Q: Which surface of the target, a bacterial CBS domain-containing protein, does this antibody Fv cover?

Target: MERLRSVTVREMMTPDPYVVTEGVELLAAMEMMRDHDIRQMPVVDEDGRLVGIVTDRDLRQALSPHLYTEHETGQDVLDAYETVGEVMVGEPVTVMPDDGLEEVVDILLSTKVGGLPVVDLENAPIGIVTYLDVLAVLQESFE

Starting binder: VH: QVQLQESGPGLVKPSETLSLTCSISGVSVKYNLWSWIRQSPGKGLEWIGYIQNGRRINYNPSLKSRLTISVDTSKNQFSLKITSVTAADTAVYYCASGDHNQPRVLQYWGQGTPVTVSS VL: EIVLTQSPATLSVSPGGRASLSCRASQSILRSLSWYQQKPGQAPRLVIYGAIKLATDISPRFSGSRSGTDFNLTISRMQSGDFAVYFCQQYKNPPRTFGQGTKLEIK

A: It covers an acidic loop region around E86 and E91, and a neighbouring helix carrying D106, I107 and T111. Target residues have no prefix, while H: and L: mark the binder's heavy and light chains, each numbered sequentially. The parent is the best design so far. All structures and effects here are computed predictions, plausible but unverified by measurement.

Q: With H:Q107I, is the binder predicted to become less sticky?

A: No, stickier, and this design becomes the parent. Neither glutamine nor isoleucine at this CDR-H3 position keeps steady contact with the target. Elsewhere, H:R56 gains a salt bridge to E91, so the effect may be indirect.

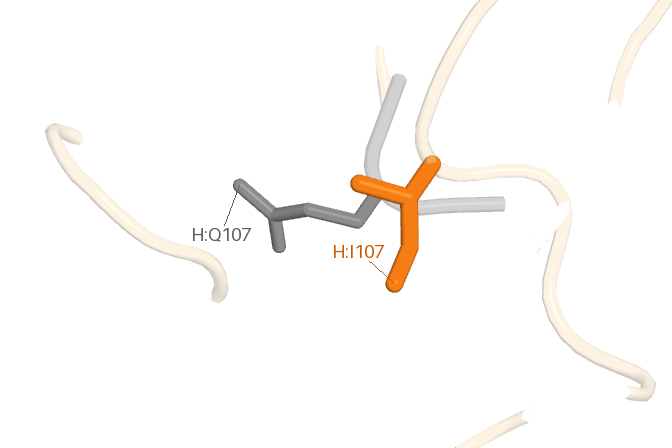
H:Q107I, with the old side chain gray and the new one orange; target residues, blue in these close-ups, are too distant to appear. In every panel, a dashed line is a polar contact in that particular model; the description keeps to bonds found in a majority of the models.

Q: Does L:R31S cost any predicted binding?

A: No, it gains binding in the model and is carried forward. The CDR-L1 arginine rests against E86, whereas serine hydrogen-bonds to it and also touches Y81. L:G50 and L:I52 now engage Y81 too, although H:Y31 loses S110. The smaller side chain probably lets the light chain settle closer.

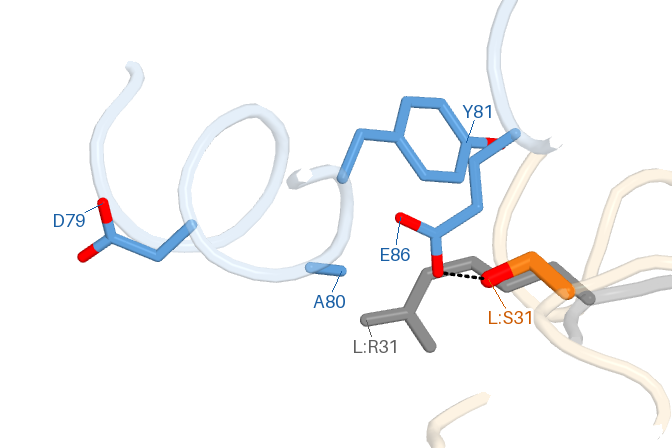
L:R31S with target D79, A80, Y81 and E86.

Q: I need a design at least as good as the parent. Does H:R56K clear that bar?

A: Yes, it matches the predicted binding, but the parent stays. In CDR-H2, arginine's hydrogen bonds to T94 and N123 give way to a lysine salt bridge with E91, apparently an even trade.

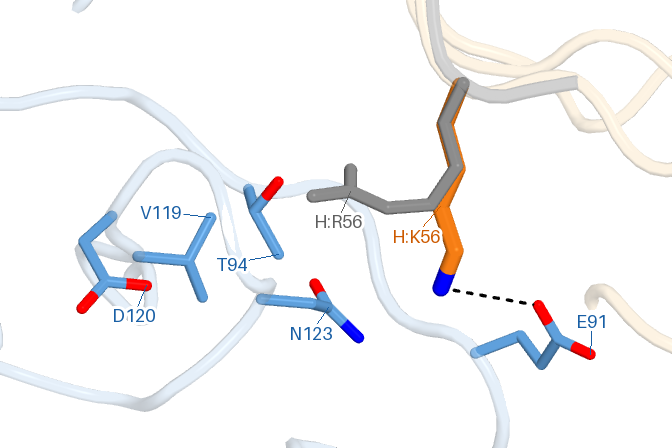
H:R56K with target E91, T94 and N123.

Q: Is H:N53S/H:R104S a better binder than the parent?

A: No, it is predicted to be poorer. In CDR-H2, H:S53 loses asparagine's hydrogen bond to the T94 backbone and only grazes V93. In CDR-H3, H:S104 hydrogen-bonds to E91 but gives up arginine's packing against G90 and E91. Either shortening could be responsible.

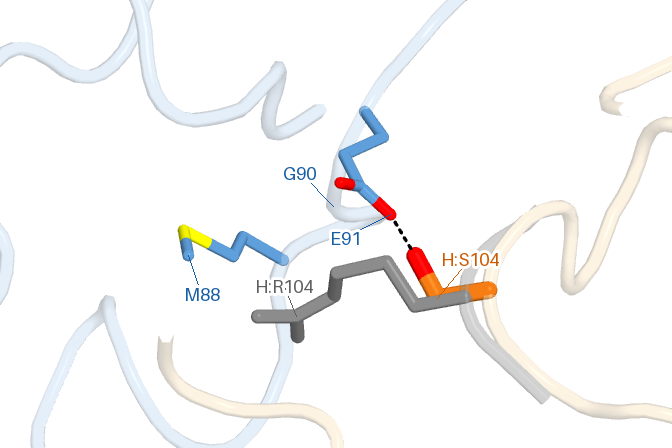
H:R104S with target M88, G90 and E91.

Q: Is H:Y31W/L:K92W a help, a hindrance or neither?

A: A hindrance to predicted binding. In CDR-H1, tryptophan keeps contact with D106 and I107 and reaches E103, but loses tyrosine's hydrogen bond to D106. In CDR-L3, tryptophan still lies against E22 but cannot form lysine's salt bridge. Both sacrifice a polar interaction, and their effects cannot be separated.

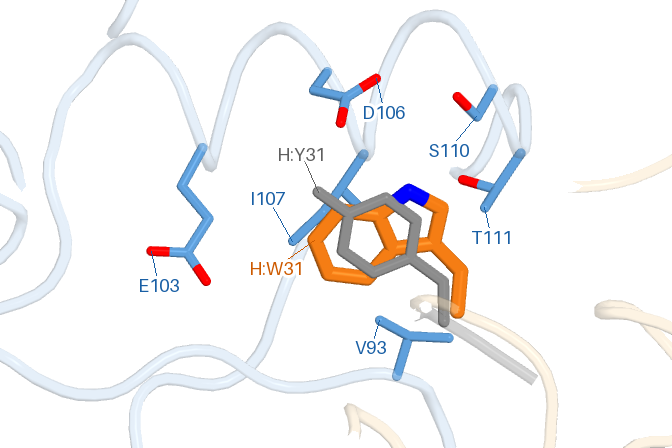
H:Y31W with target E103, D106 and I107.

Q: Compared with the parent, does H:H100K improve predicted binding?

A: No, it declines sharply. The CDR-H3 histidine sits against T111, while the lysine design has no reliable placement on the target. A flexible, charged chain may be a poor substitute for a ring here, particularly near the target's K112.

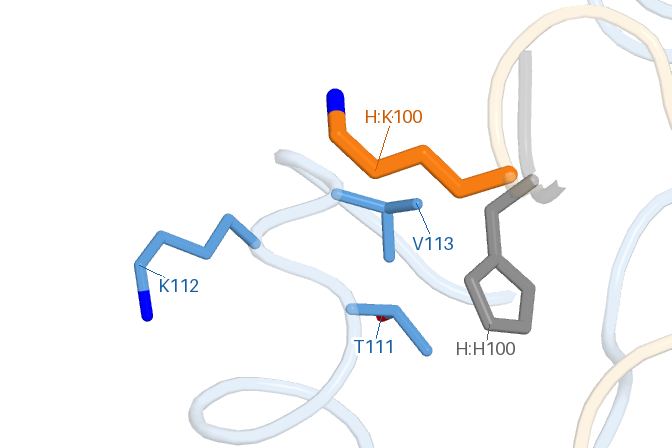
H:H100K with target T111, K112 and V113.

Q: Does H:R104Q make the binder less sticky?

A: Yes, less sticky in the model. Glutamine preserves the contacts with G90 and E91, but H:Y50 loses its packing against E91, H:Q52 its bond to the P92 backbone, and L:L30 its contact with G85. Arginine's length or positive charge may help seat the binder on this acidic loop.

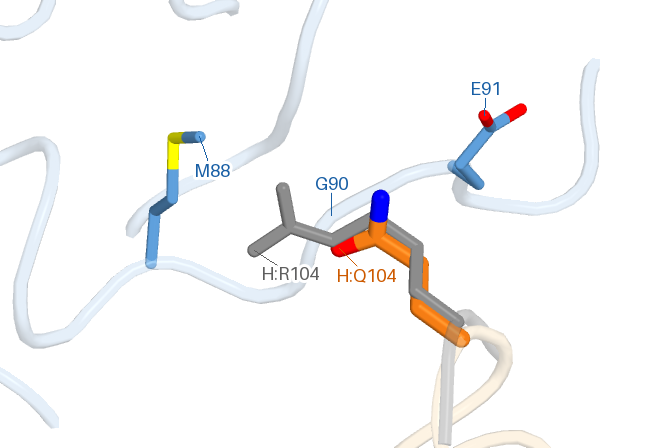
H:R104Q with target M88, G90 and E91.

Q: Does H:S28T/H:N53Q cost anything?

A: No, predicted binding rises, and this is the new parent. H:28, in CDR-H1, makes no lasting target contact as serine or threonine. H:Q53 keeps the bond to the T94 backbone and adds packing against V93, while H:Y31 extends its contacts to V93, S110 and T111. Some interactions go, including the salt bridge from H:R55 to the target's D99. Glutamine's extra reach is a plausible cause, but neither replacement is tested alone.

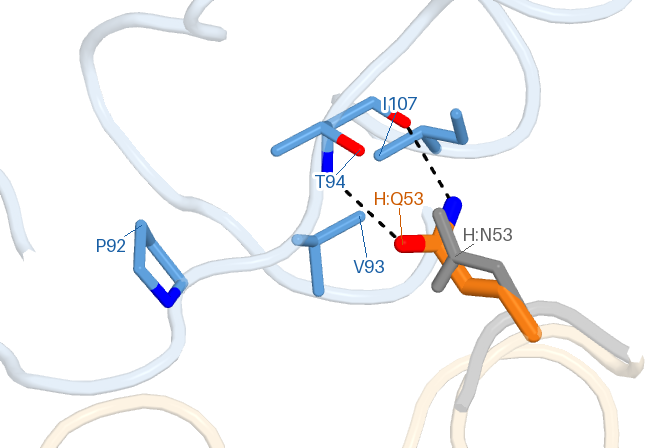
H:N53Q with target P92, V93, T94 and I107.

Q: Does H:Y31N at least equal the parent?

A: No, its predicted binding falls short. Tyrosine spans V93, D106, I107, S110 and T111, and hydrogen-bonds to D106. Asparagine only bonds to S110 and touches T111, so it seems too small to cover this patch.

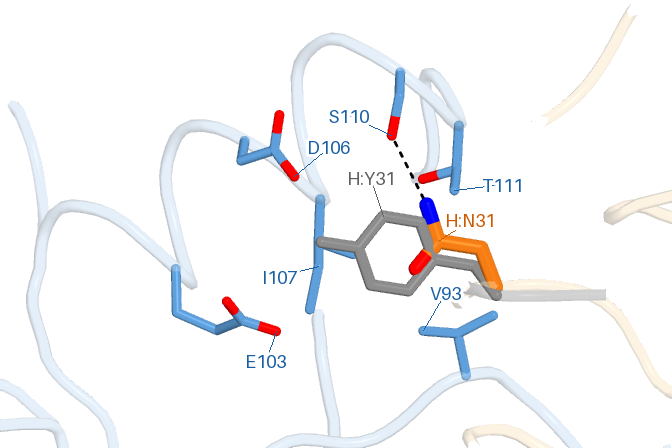
H:Y31N with target V93, D106, I107, S110 and T111.

Q: Is H:Y50F/L:Y49F the better binder?

A: No, it is predicted to be on par, so the parent stands. Removing the H:Y50 hydroxyl in CDR-H2 removes a hydrogen bond to E91, and H:R56 loses its bond to the P92 backbone. Framework position L:49 just brushes Y81 with either ring. The lost bonds appear dispensable, perhaps because other residues still hold E91.

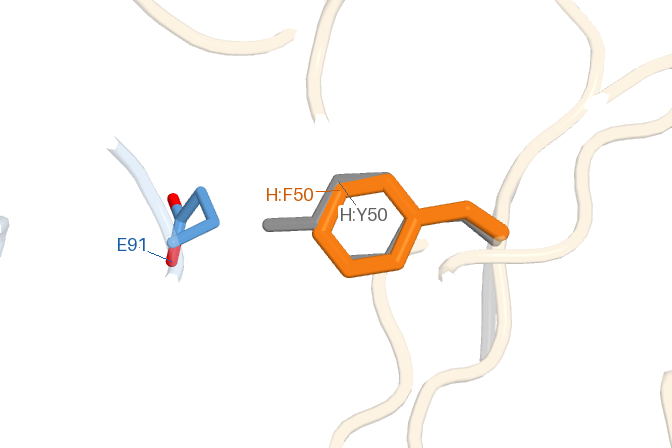
H:Y50F with target E91.

Q: What is the verdict on H:H100F: help, hindrance or neither?

A: Neither, by prediction, and it is not kept. Phenylalanine retains histidine's contact with T111 and adds V93, which H:Y31 loses in turn. Together with the lysine result, this suggests that a ring matters more here than histidine's polar atoms.

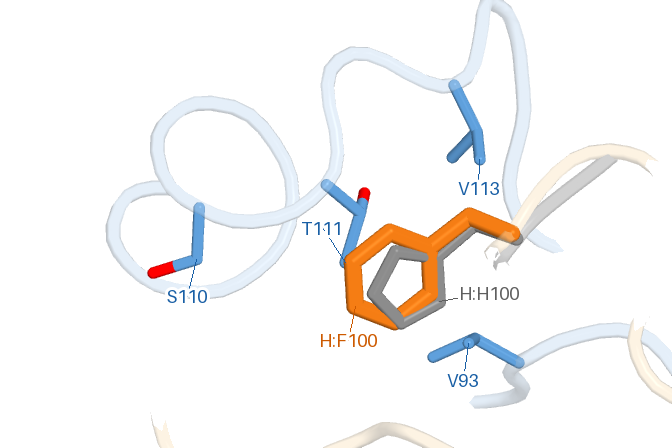
H:H100F with target V93, S110, T111 and V113.

Q: Does L:I52L improve binding over the parent?

A: No, computed binding is level, and isoleucine stays. Both CDR-L2 side chains lie against A80 and Y81, and leucine also reaches D79. This edge seems to accept either hydrophobic shape.

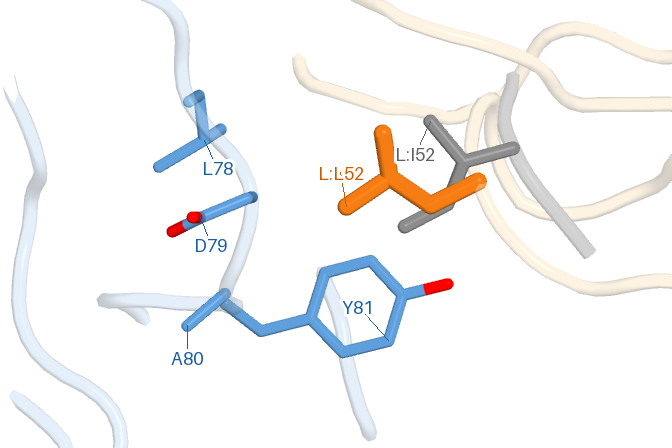
L:I52L with target D79, A80 and Y81.

Q: Is H:R56K/H:D99T less sticky?

A: No, it is modelled as equally sticky, leaving the parent in place. Lysine keeps arginine's bond to the P92 backbone and exchanges the E91 salt bridge for a hydrogen bond to T94. H:99, in CDR-H3, has no stable target contact before or after. Again, H:56 seems able to switch partners.

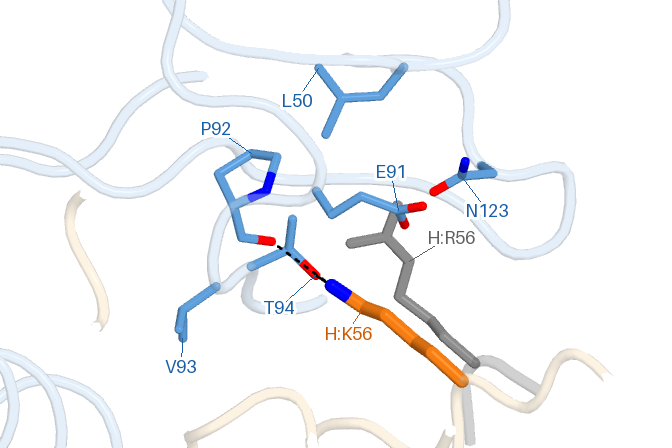
H:R56K with target E91, P92, T94 and N123.

Q: Is there a cost to H:N101S?

A: No, predicted binding holds, and the parent is unchanged. Asparagine and serine at this CDR-H3 position both only skim V89, so there is probably little to lose.

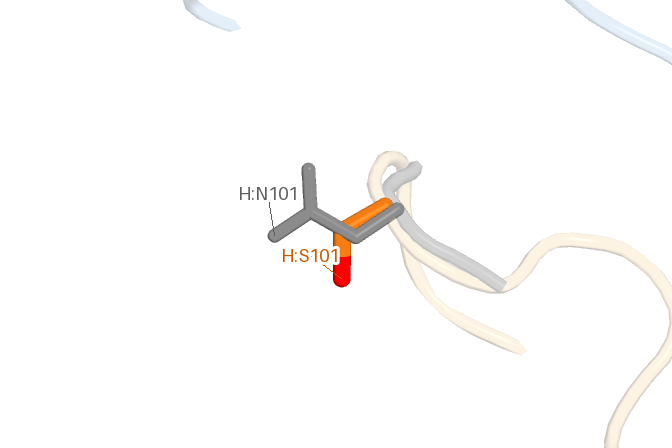
H:N101S, with no target residue near enough to draw.

Q: Does L:L30V meet the parent's standard?

A: Yes, it matches the parent in the predictions without displacing it. The CDR-L1 leucine makes glancing contact with E22, T83, G85 and E86, while valine rests on E86. Neither appears to be an anchor.

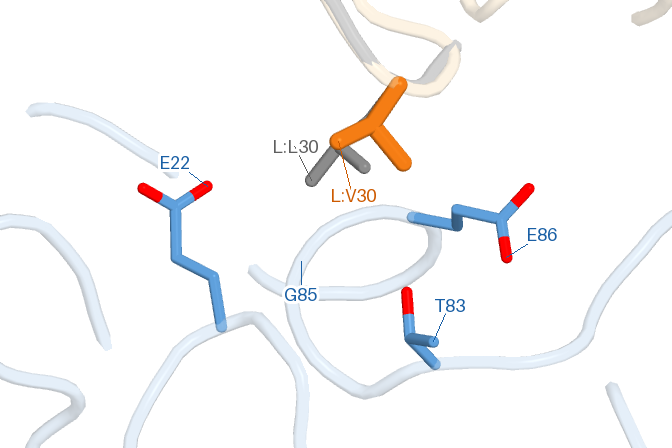
L:L30V with target E22, T83, G85 and E86.

Q: Does H:Y31V make a better binder than the parent?

A: No, a poorer one in the model. Of tyrosine's partners, valine retains only T111, and H:K30 loses its salt bridge to D106. A new bond from H:H100 to the T111 backbone apparently cannot compensate. Like asparagine, valine lacks the reach to span the patch.

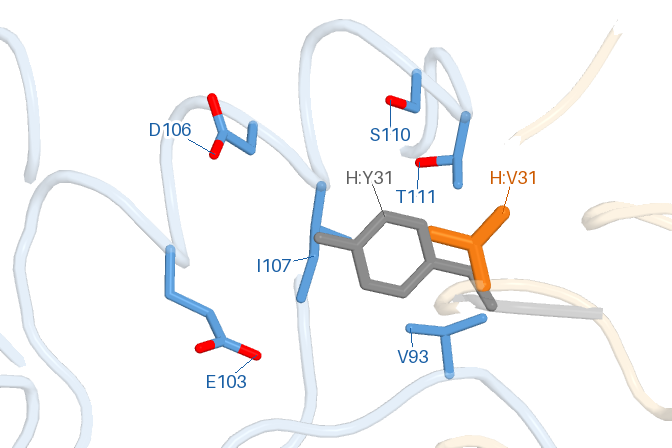
H:Y31V with target V93, D106, I107, S110 and T111.

Q: Does H:R104L help, hinder or do neither?

A: It hinders predicted binding severely. Arginine lies along G90 and E91, but with leucine the binder has no dependable docking position. Serine, glutamine and leucine all lack arginine's length and charge, and a purely hydrophobic group may be especially ill suited beside E91.

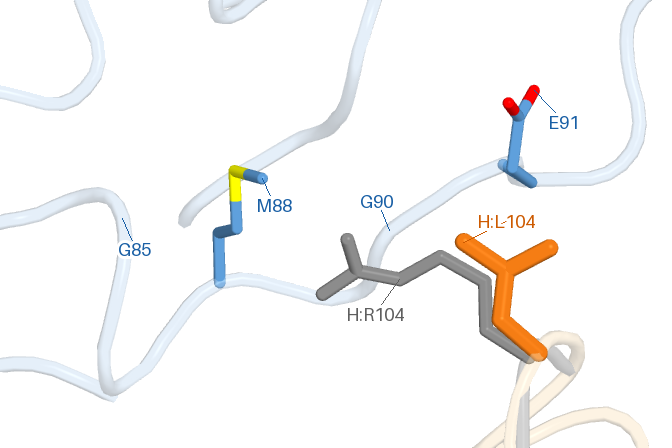
H:R104L laid onto the parent's pose, with target G85, M88, G90 and E91.

Q: Which design is best overall?

A: The one combining H:S28T/H:N53Q/H:Q107I/L:R31S. It is predicted to bind far better than the start, with a confidently modelled interface.

Its sequence: VH: QVQLQESGPGLVKPSETLSLTCSISGVTVKYNLWSWIRQSPGKGLEWIGYIQQGRRINYNPSLKSRLTISVDTSKNQFSLKITSVTAADTAVYYCASGDHNQPRVLIYWGQGTPVTVSS VL: EIVLTQSPATLSVSPGGRASLSCRASQSILSSLSWYQQKPGQAPRLVIYGAIKLATDISPRFSGSRSGTDFNLTISRMQSGDFAVYFCQQYKNPPRTFGQGTKLEIK

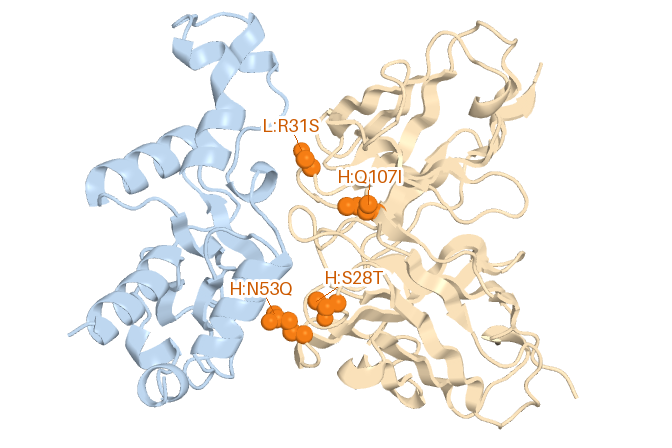
The final complex, with the target pale blue, the binder pale orange and the side chains changed from the start as orange spheres.

Q: What does this target want from a binder?

A: The predictions favor tyrosine at H:31, whose ring covers the helix and whose hydroxyl reaches D106, with a ring at H:100 against T111. Along the loop, they favor arginine at H:104 beside G90 and E91, and arginine or lysine at H:56. Glutamine at H:53 suits V93 and the T94 backbone, though it is only assessed alongside H:T28. On the light chain, they favor a small polar serine at L:31 for E86 and Y81, and isoleucine or leucine at L:52. Isoleucine at H:107 helps without touching the target.

Basic residues at H:30, L:66 and L:92 complement D106, E86 and E22, but positive charge does not pay everywhere. The predictions argue against lysine at H:100, arginine at L:31, small side chains at H:31 and uncharged replacements at H:104, above all leucine.